The starting design was an antibody Fv, the paired variable domains of a heavy and a light chain, set against translation initiation factor IF-1 from Myxococcota.

Target sequence: MSTRKRRPGGRRKKKKKKRKDFDGPQEQRDDHIKLEGVVTNVFAGGQFEVETDAGTKVRAQLCGRMRKFRIRVILGDRVTVALSPYDLTHGMIVYRAK

Starting design: VH: QVQLQESGPGLVKPSETLSLTCTVSGGSPSTIVNPSGWIRQPPGKGLEWIGSIEKRRSTKYNPSLKSRVTISVDTSKNQFSLKMNSMTAADTAVYYCARTEIEIIGKFGKEILIIKMYWGQGTLVTVSS VL: QSALTQPPSVSGAPGQRVAISCTGSSALVGNGTDLHWYQQLPRTAPKLLIYGNNLRSSGVPDRFSGSQSGTSASLVITGLQPEDEADYFCQSYERREEAMVFGTGTKVTVL

Modelled complex:
């Protein structure tokens, strides 16, 4: 069992997208854990169920930036969720792949 | 190898302020998603969470203690601290510091979430005149 | 005023199965919550045993398992060993208060 330290940052390439990420502190918190997963259910009120790649289930809603830009998320989409380290069962969808 | 050590007085007079420090050794100075906090246990009784901090922006406190508790972190010294005002005999307990490390192992859609938790040995704080 | 209730004690002979319940409101022990379990051996600090309802912490034997259903969670110890004699606490997170909540604790006695 190897212990691997989490690396902040890494090589983040900007692909012509502007990151005006002033969405509010909670949506851009550097103290949040990011996991990728697939949307497995869509609920009323803009709520989603995401099965993460780590095998956990998360109840999430779109972050404010995605709502502002009217990003649509549907069943089966691959997304990134941001989770508080205090509560890994609820979070925000902050990115939709493709 | 993360180790935690509580330091501070073992005896506090009623109405005075408890001040404890937890020193973290063997861990990474970068603790962005690694909550650290305090839990207490009166002798022979259960565990009571006092509060936790992840950087200065993610402080959480037990609602029943919030009015008299402050938790702070000094990342340059790998320390975090507890200040609890207005101590009474009911506050006599073993005080533990603890640190949670959340790790994600793997890549590209095949990840494993691992939670590790480290506790100090505990320090008895007695509130007595 | 959130509470997680556990039986004060349970006991079993070596090799037997014991179960420890942890009950509370649906906000603490319900669909979409994570329950954690801690073992506290005599005169030692607690240690994380189970996290995320059913995931064993590193080094925890297979005879410890956790589950959650309805508004109840359970820690099960099969093949009870003398070294399992300890206090056991469940723990949840109260989202509205943003607070960790520990259960009342259960003393396991090995007969």
């Amino acid at each position: 069992m190897s212990t691997r330290k989490r690396r902040p940052g890494g090589r983040r390439k900007k692909k012509k997208k502007k990151r005006k990420d002033f969405d509010g502190p909670q949506e851009q918190r550097d103290d949040h854990i990011k996991l990728e997963g697939v949307v497995t259910n869509v609920f009323a009120g803009g709520q989603f169920e995401v099965e993460t790649d780590a095998g956990t289930k998360v109840r999430a809603q779109l972050c404010g930036r995605m709502r502002k830009f009217r990003i649509r998320v549907i069943l089966g989409d691959r997304v990134t969720v941001a989770l508080s380290p205090y509560d890994l069962t609820h979070g925000m969808i902050v990115y939709r792949a493709k | 190898q993360v180790q935690l050590q509580e330091s501070g007085p073992g005896l506090v007079k009623p109405s005075e302020t408890l001040s404890l420090t937890c020193t973290v050794s063997g861990g990474s100075p970068s603790t962005i998603v690694n909550p650290s906090g305090w839990i207490r246990q009166p002798p022979g009784k259960g565990l009571e969470w006092i509060g936790s901090i992840e950087k200065r922006r993610s402080t959480k406190y037990n609602p029943s203690l919030k009015s008299r508790v402050t938790i702070s972190v000094d990342t340059s010294k790998n320390q975090f601290s507890l200040k609890m005002n207005s101590m009474t005999a009911a506050d006599t307990a073993v005080y533990y510091c603890a640190r949670t490390e959340i790790e994600i192992i793997g890549k590209f859609g095949k990840e494993i979430l691992i939670i590790k938790m480290y506790w100090g040995q505990g320090t008895l704080v007695t509130v007595s005149s | 005023q959130s509470a997680l209730t556990q039986p004060p004690s349970v006991s079993g002979a070596p090799g037997q199965r014991v179960a420890i319940s942890c009950t509370g409101s649906s906000a603490l022990v319900g669909n979409g919550t994570d329950l954690h379990w801690y073992q506290q051996l005599p005169r030692t600090a607690p240690k994380l045993l189970i996290y995320g309802n059913n995931l064993r912490s590193s080094g925890v034997p297979d005879r410890f398992s956790g589950s959650q259903s309805g508004t109840s969670a359970s820690l099960v110890i099969t093949g009870l060993q003398p070294e399992d004699e300890a206090d056991y606490f469940c723990q949840s997170y109260e989202r509205r208060e943003e607070a960790m909540v520990f259960g009342t604790g259960t003393k396991v006695t090995v007969l």

Residues are numbered sequentially along each chain, not by an antibody numbering scheme. All structures and effects on binding described here were computed, and none has been tested experimentally.

Both chains gripped the target loop running from P85 to H90. Heavy-chain P35 lay against target P85, while heavy-chain S52 and K60 and light-chain Y93 surrounded target Y86. Light-chain R95 formed a salt bridge with target D87, and light-chain G32 and D34 met target T89. The long heavy-chain CDR3 laid I102 and I104 on the hydrophobic strand surface formed by target I33 and L35, then reached on to hydrogen-bond with target D53. This design served as the first running best, the one on which edits were made and against which they were judged.

Trial 1 combined heavy-chain I102T and K110M, and the design ranked far lower. No reliable binding pose emerged. Heavy-chain I102 had rested on target I33 and P85, whereas K110 had only grazed target D53. A smaller, polar threonine plausibly suited that hydrophobic surface poorly, although the lost lysine charge may also have mattered.

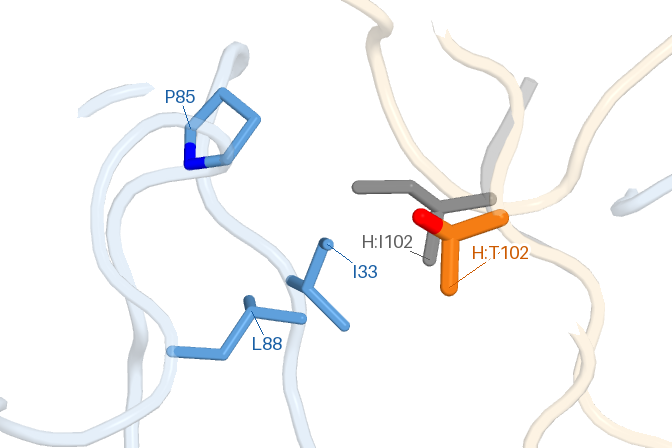
Heavy-chain I102T, laid onto the earlier design's pose, with the old side chain in gray, the new one in orange and target I33, P85 and L88 in blue. The close-ups each come from a single predicted structure, whose polar contacts are dashed; only those that persist from model to model count as bonds in the text.

In trial 2, light-chain Y93W was predicted to strengthen binding. Like the tyrosine, the tryptophan lay against target Y86 and D87, and its broader ring probably covered them more fully. Heavy-chain L113 also gained contact with target L88. The gain came even though heavy-chain E54 and S58 lost backbone hydrogen bonds to target Y86, and E54 moved near the like-charged target D31. This design became the running best.

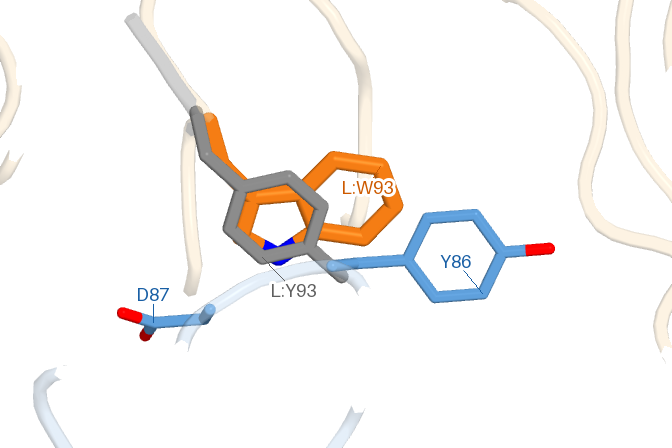
Light-chain Y93W beside target Y86 and D87.

Trial 3 introduced light-chain T33D, and predicted affinity fell sharply. The threonine had scarcely touched target T89, yet the variant could not be placed on the target with confidence, so no lost contact readily explains the result. An added negative charge may have been unwelcome beside light-chain D34 and near the loop bearing target D87, or it may have disturbed the shape of light-chain CDR1.

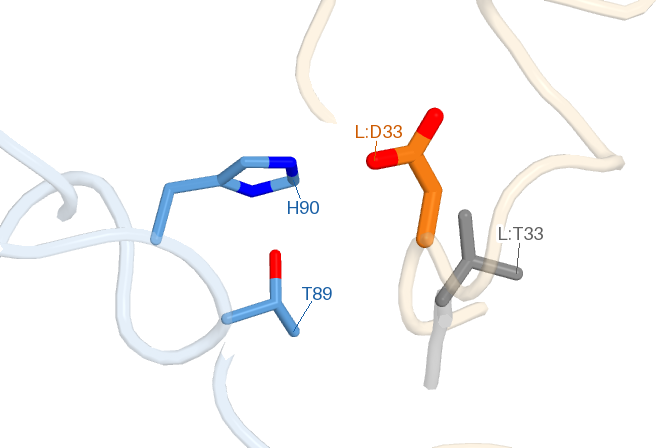
Light-chain T33D with target T89 and H90.

Heavy-chain I53F and E111S, made together in trial 4, were predicted to impair binding. Heavy-chain position 53 stayed at the fringe of target Y86. The serine kept the glutamate's backbone hydrogen bond to target D53 and its packing on D53 and A54, while removing an acid from beside an acid. That apparent relief was not enough. Light-chain D34 now sat near the like-charged target D87, and the bulky phenylalanine may have strained its own loop, but the cause was not isolated.

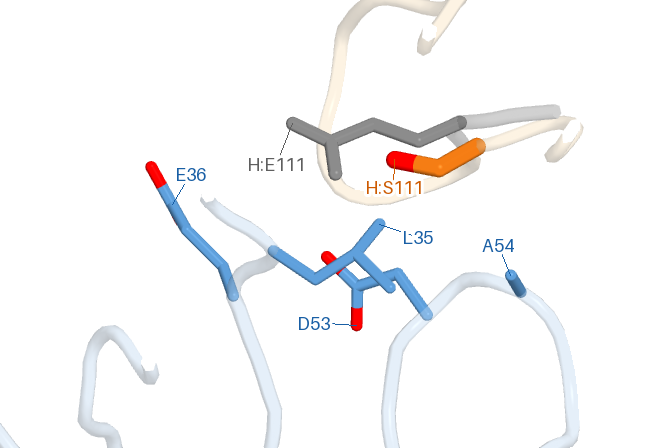
Heavy-chain E111S among target L35, E36, D53 and A54.

Trial 5 paired heavy-chain I102V with light-chain D34S and ranked lower. Valine, one carbon shorter than isoleucine, still reached target I33 but no longer packed on P85. The serine retained only a glancing contact with target T89. Both edits thinned the interface, and the result fitted the idea that heavy-chain position 102 needed enough length to bridge strand and loop.

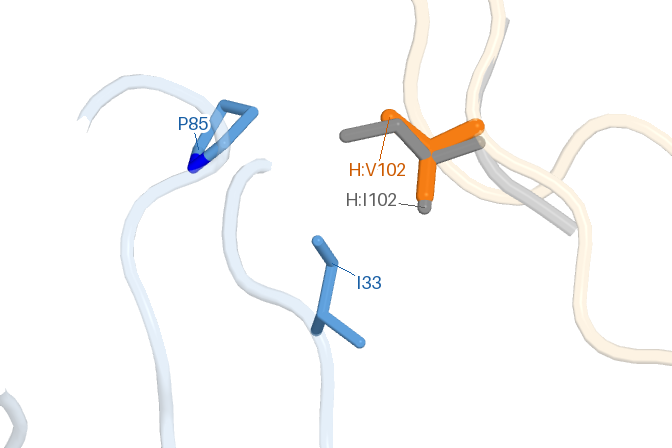
Heavy-chain I102V with target I33 and P85.

With heavy-chain P35V and I104V in trial 6, predicted affinity rose. Heavy-chain V35 occupied the proline's place against target P85 and Y86, while V104 kept target L35 but let go of I33. Heavy-chain E111 gained a hydrogen bond to the backbone of target E36. Replacing the rigid proline or trimming the isoleucine may have let the loops settle more closely, and both edits were carried forward in the running best.

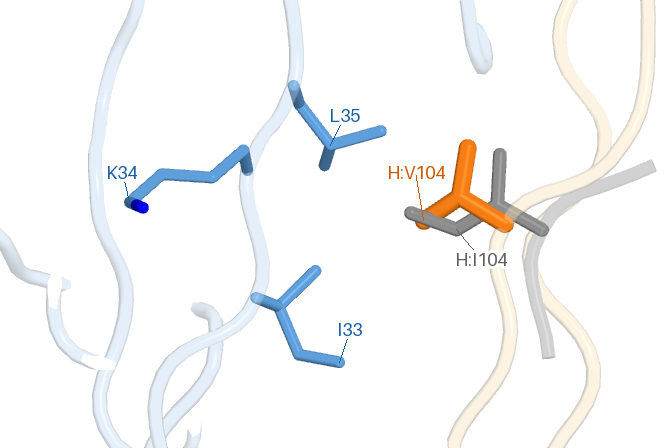
Heavy-chain I104V beside target I33, K34 and L35.

Trial 7 tested heavy-chain I53V with light-chain D34P, a pair predicted to weaken binding. The valine remained marginal to target Y86, and the proline added contact with target D87 to that with T89. Elsewhere, however, heavy-chain V33 left target P85, and heavy-chain K55 and R56 lost their packing and salt bridge, respectively, with target D30. Those losses may have outweighed the new contacts.

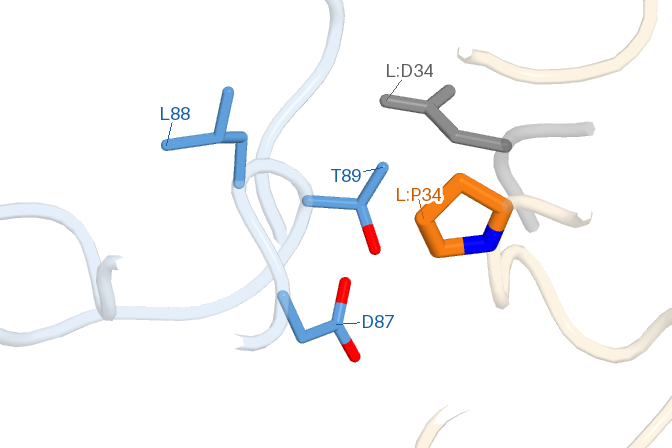
Light-chain D34P with target D87, L88 and T89.

The design in trial 8 carried heavy-chain S52M and I102Y, and it ranked lower. Methionine packed on target Y86 as serine had. Tyrosine kept target I33 and P85, reached L88 and hydrogen-bonded to the P85 backbone. Farther along the loop, though, heavy-chain E111 lost its packing on target D53 and A54 and approached the like-charged E36. Extra bulk at either edited site may have displaced the loop, making a richer local contact a poor trade.

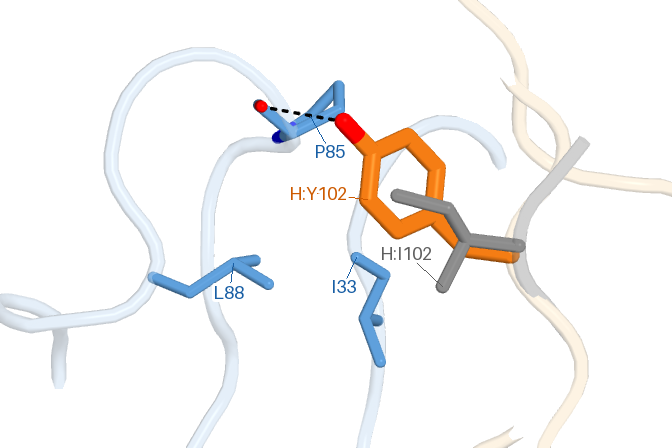
Heavy-chain I102Y with target I33, P85 and L88.

Predicted affinity fell in trial 9, which brought light-chain T33V and R95Y. The valine, like the threonine, only brushed target T89. The tyrosine preserved packing on target H90 but, being uncharged, could not replace the arginine's salt bridge with target D87. That loss is the likeliest explanation, and restored backbone hydrogen bonds between heavy-chain CDR2 and target Y86 did not rescue the design.

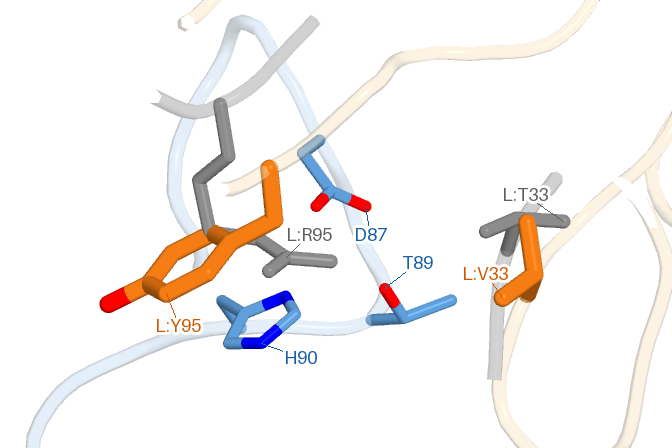
Light-chain R95Y and T33V with target D87, T89 and H90.

Trial 10, heavy-chain V35I with G109S, left predicted affinity about the same. Isoleucine covered target P85 and Y86 as valine had. Serine kept the hydrogen bond to target D53, as might be expected of a bond made through the binder's backbone. Both positions appeared to tolerate a little more bulk, but the edits were not kept.

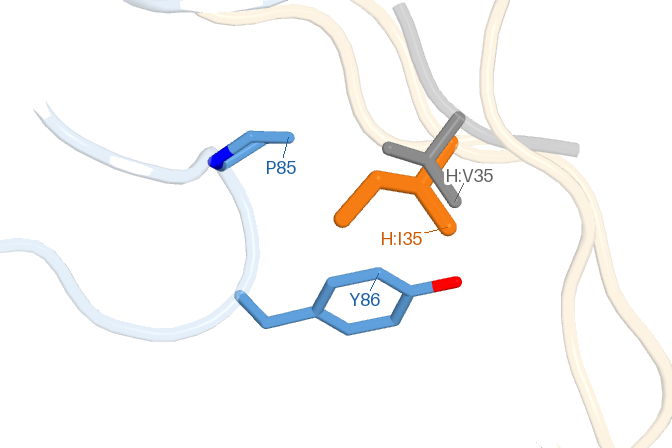
Heavy-chain V35I beside target P85 and Y86.

Light-chain N54K in trial 11 made no appreciable difference to the ranking. Neither side chain at this CDR2 position made lasting contact with the target, so the new positive charge had no evident partner. Heavy-chain E111 lost its packing on target A54 without apparent cost, and the running best stood.

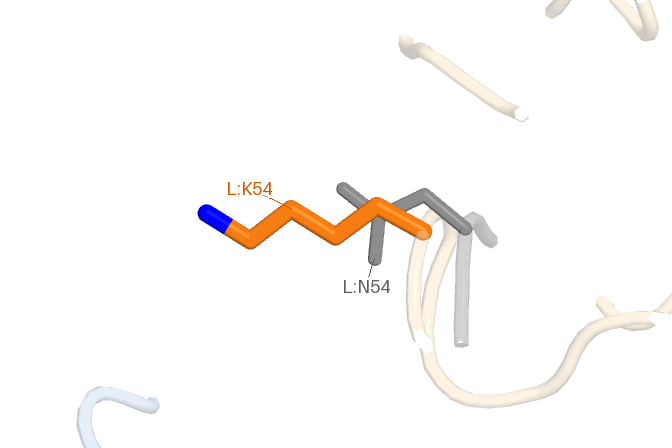
Light-chain N54K, with no target residue close enough to be drawn.

Trial 12 joined heavy-chain I115L to light-chain G32S and was predicted to impair binding. Heavy-chain position 115 remained at the edge of target L88, and the serine extended the glycine's backbone hydrogen bonding from target T89 to H90. However, light-chain D34 pressed against the like-charged target D87, while heavy-chain V33 and K55 lost target P85 and D30, respectively. A small rearrangement seems to have cost more than the added bond returned.

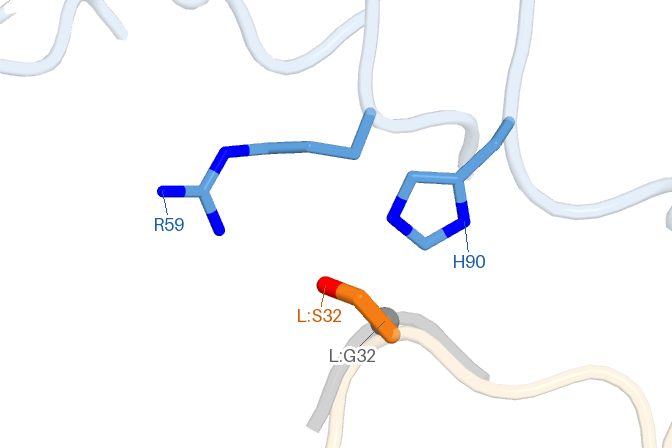
Light-chain G32S with target R59 and H90, the old binder laid onto the new pose.

In trial 13, light-chain G32N and D34H ranked about level with the running best. The pose nevertheless shifted. The asparagine gave up target T89 to hydrogen-bond with R59, and the histidine packed on target T56, L88 and T89 while bonding to the K57 backbone. Meanwhile heavy-chain V33, S52 and K55 lost their packing on target H32, Y86 and D30, respectively. One set of contacts had apparently been exchanged for another of similar worth, and the edits were dropped.

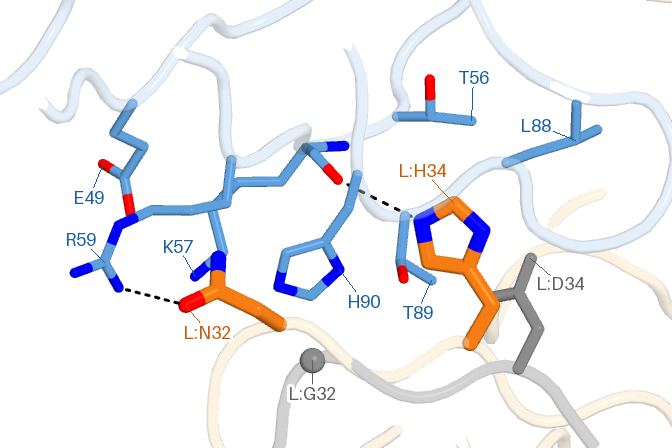
Light-chain D34H and G32N with target T56, K57, R59, L88, T89 and H90.

Trial 14 made heavy-chain E54N and E111Q, which were predicted to improve binding. Each glutamate had sat near a target aspartate, E54 by D31 and E111 by D53. The asparagine gave up a salt bridge with target R29 and packing on Y86, but turned the repulsion from D31 into a hydrogen bond. The glutamine kept the bonds to the backbones of target E36 and D53, held the packing on D53 and A54, and also reached L35, which the serine of trial 4 had not. Neutral amides probably suited these acidic surroundings, although their separate shares are unknown. This design became the running best.

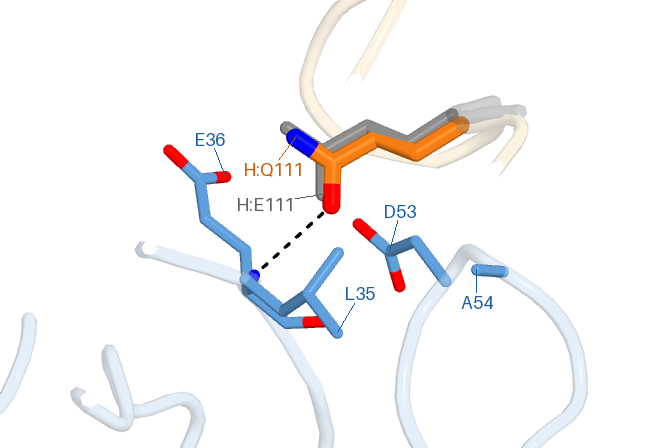
Heavy-chain E111Q among target L35, E36, D53 and A54.

The ranking was essentially unchanged by heavy-chain K110R and I112V in trial 15. Before and after, these positions only skimmed target D53 and A54, respectively. Conservative swaps at the rim evidently had little to act on, and neither was retained.

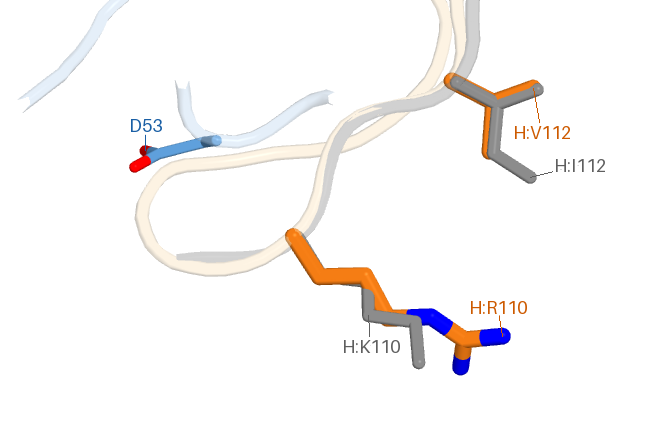
Heavy-chain K110R and I112V with target D53.

Trial 16 combined heavy-chain I112V with light-chain D34A, and predicted affinity held steady. The valine again lay just at the edge of target A54. The alanine largely withdrew from target T89, and heavy-chain L113 lost target L88. The aspartate thus seemed dispensable, which hints that heavy-chain I102V was the costlier edit in trial 5. The running best was retained.

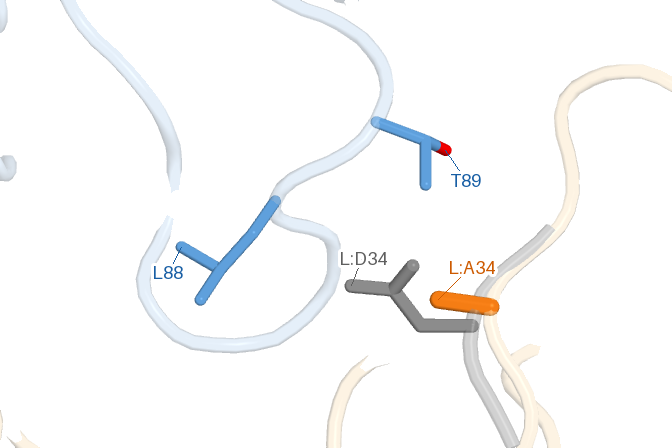
Light-chain D34A with target L88 and T89.

The best design overall was that of trial 14, carrying light-chain Y93W and heavy-chain P35V, E54N, I104V and E111Q. It ranked far higher than the starting design, and its interface was predicted with confidence.

Final design: VH: QVQLQESGPGLVKPSETLSLTCTVSGGSPSTIVNVSGWIRQPPGKGLEWIGSINKRRSTKYNPSLKSRVTISVDTSKNQFSLKMNSMTAADTAVYYCARTEIEVIGKFGKQILIIKMYWGQGTLVTVSS VL: QSALTQPPSVSGAPGQRVAISCTGSSALVGNGTDLHWYQQLPRTAPKLLIYGNNLRSSGVPDRFSGSQSGTSASLVITGLQPEDEADYFCQSWERREEAMVFGTGTKVTVL

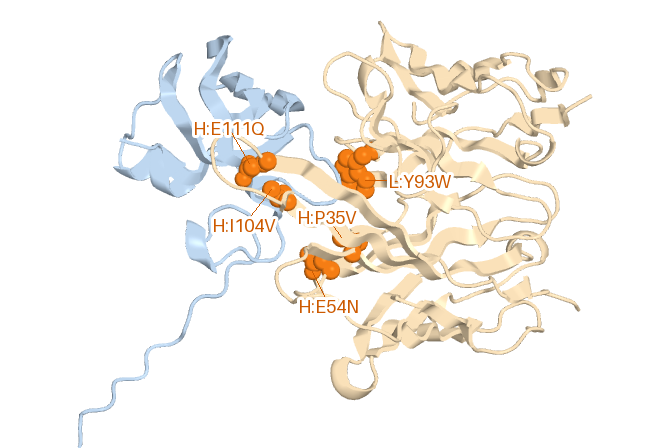
The final complex, with the target in pale blue, the binder in pale orange and the side chains that differ from the start as orange spheres.

Taken together, the predictions favored a binder that enclosed the target's P85 to H90 loop and covered the neighboring I33 and L35. The clearest preference was for a broad aromatic, tryptophan, at light-chain 93 against target Y86 and D87, with light-chain R95 supplying a positive partner for D87. Branched hydrophobic side chains suited the nonpolar surface: valine at heavy-chain 33, valine or isoleucine at heavy-chain 35, valine at heavy-chain 104, and isoleucine at heavy-chain 102 to span target I33 and P85. Along the acidic edges, the favored design placed neutral amides at heavy-chain 54 and 111, near target D31 and D53, and kept heavy-chain R56 paired with target D30.

The predictions disfavored aspartate at light-chain 33 most directly. Designs that shrank or enlarged heavy-chain 102, altered heavy-chain 53 or removed light-chain R95 also ranked lower, though each carried a second edit. Conservative changes at the rim offered little, and new local contacts tended not to help when the grip loosened elsewhere.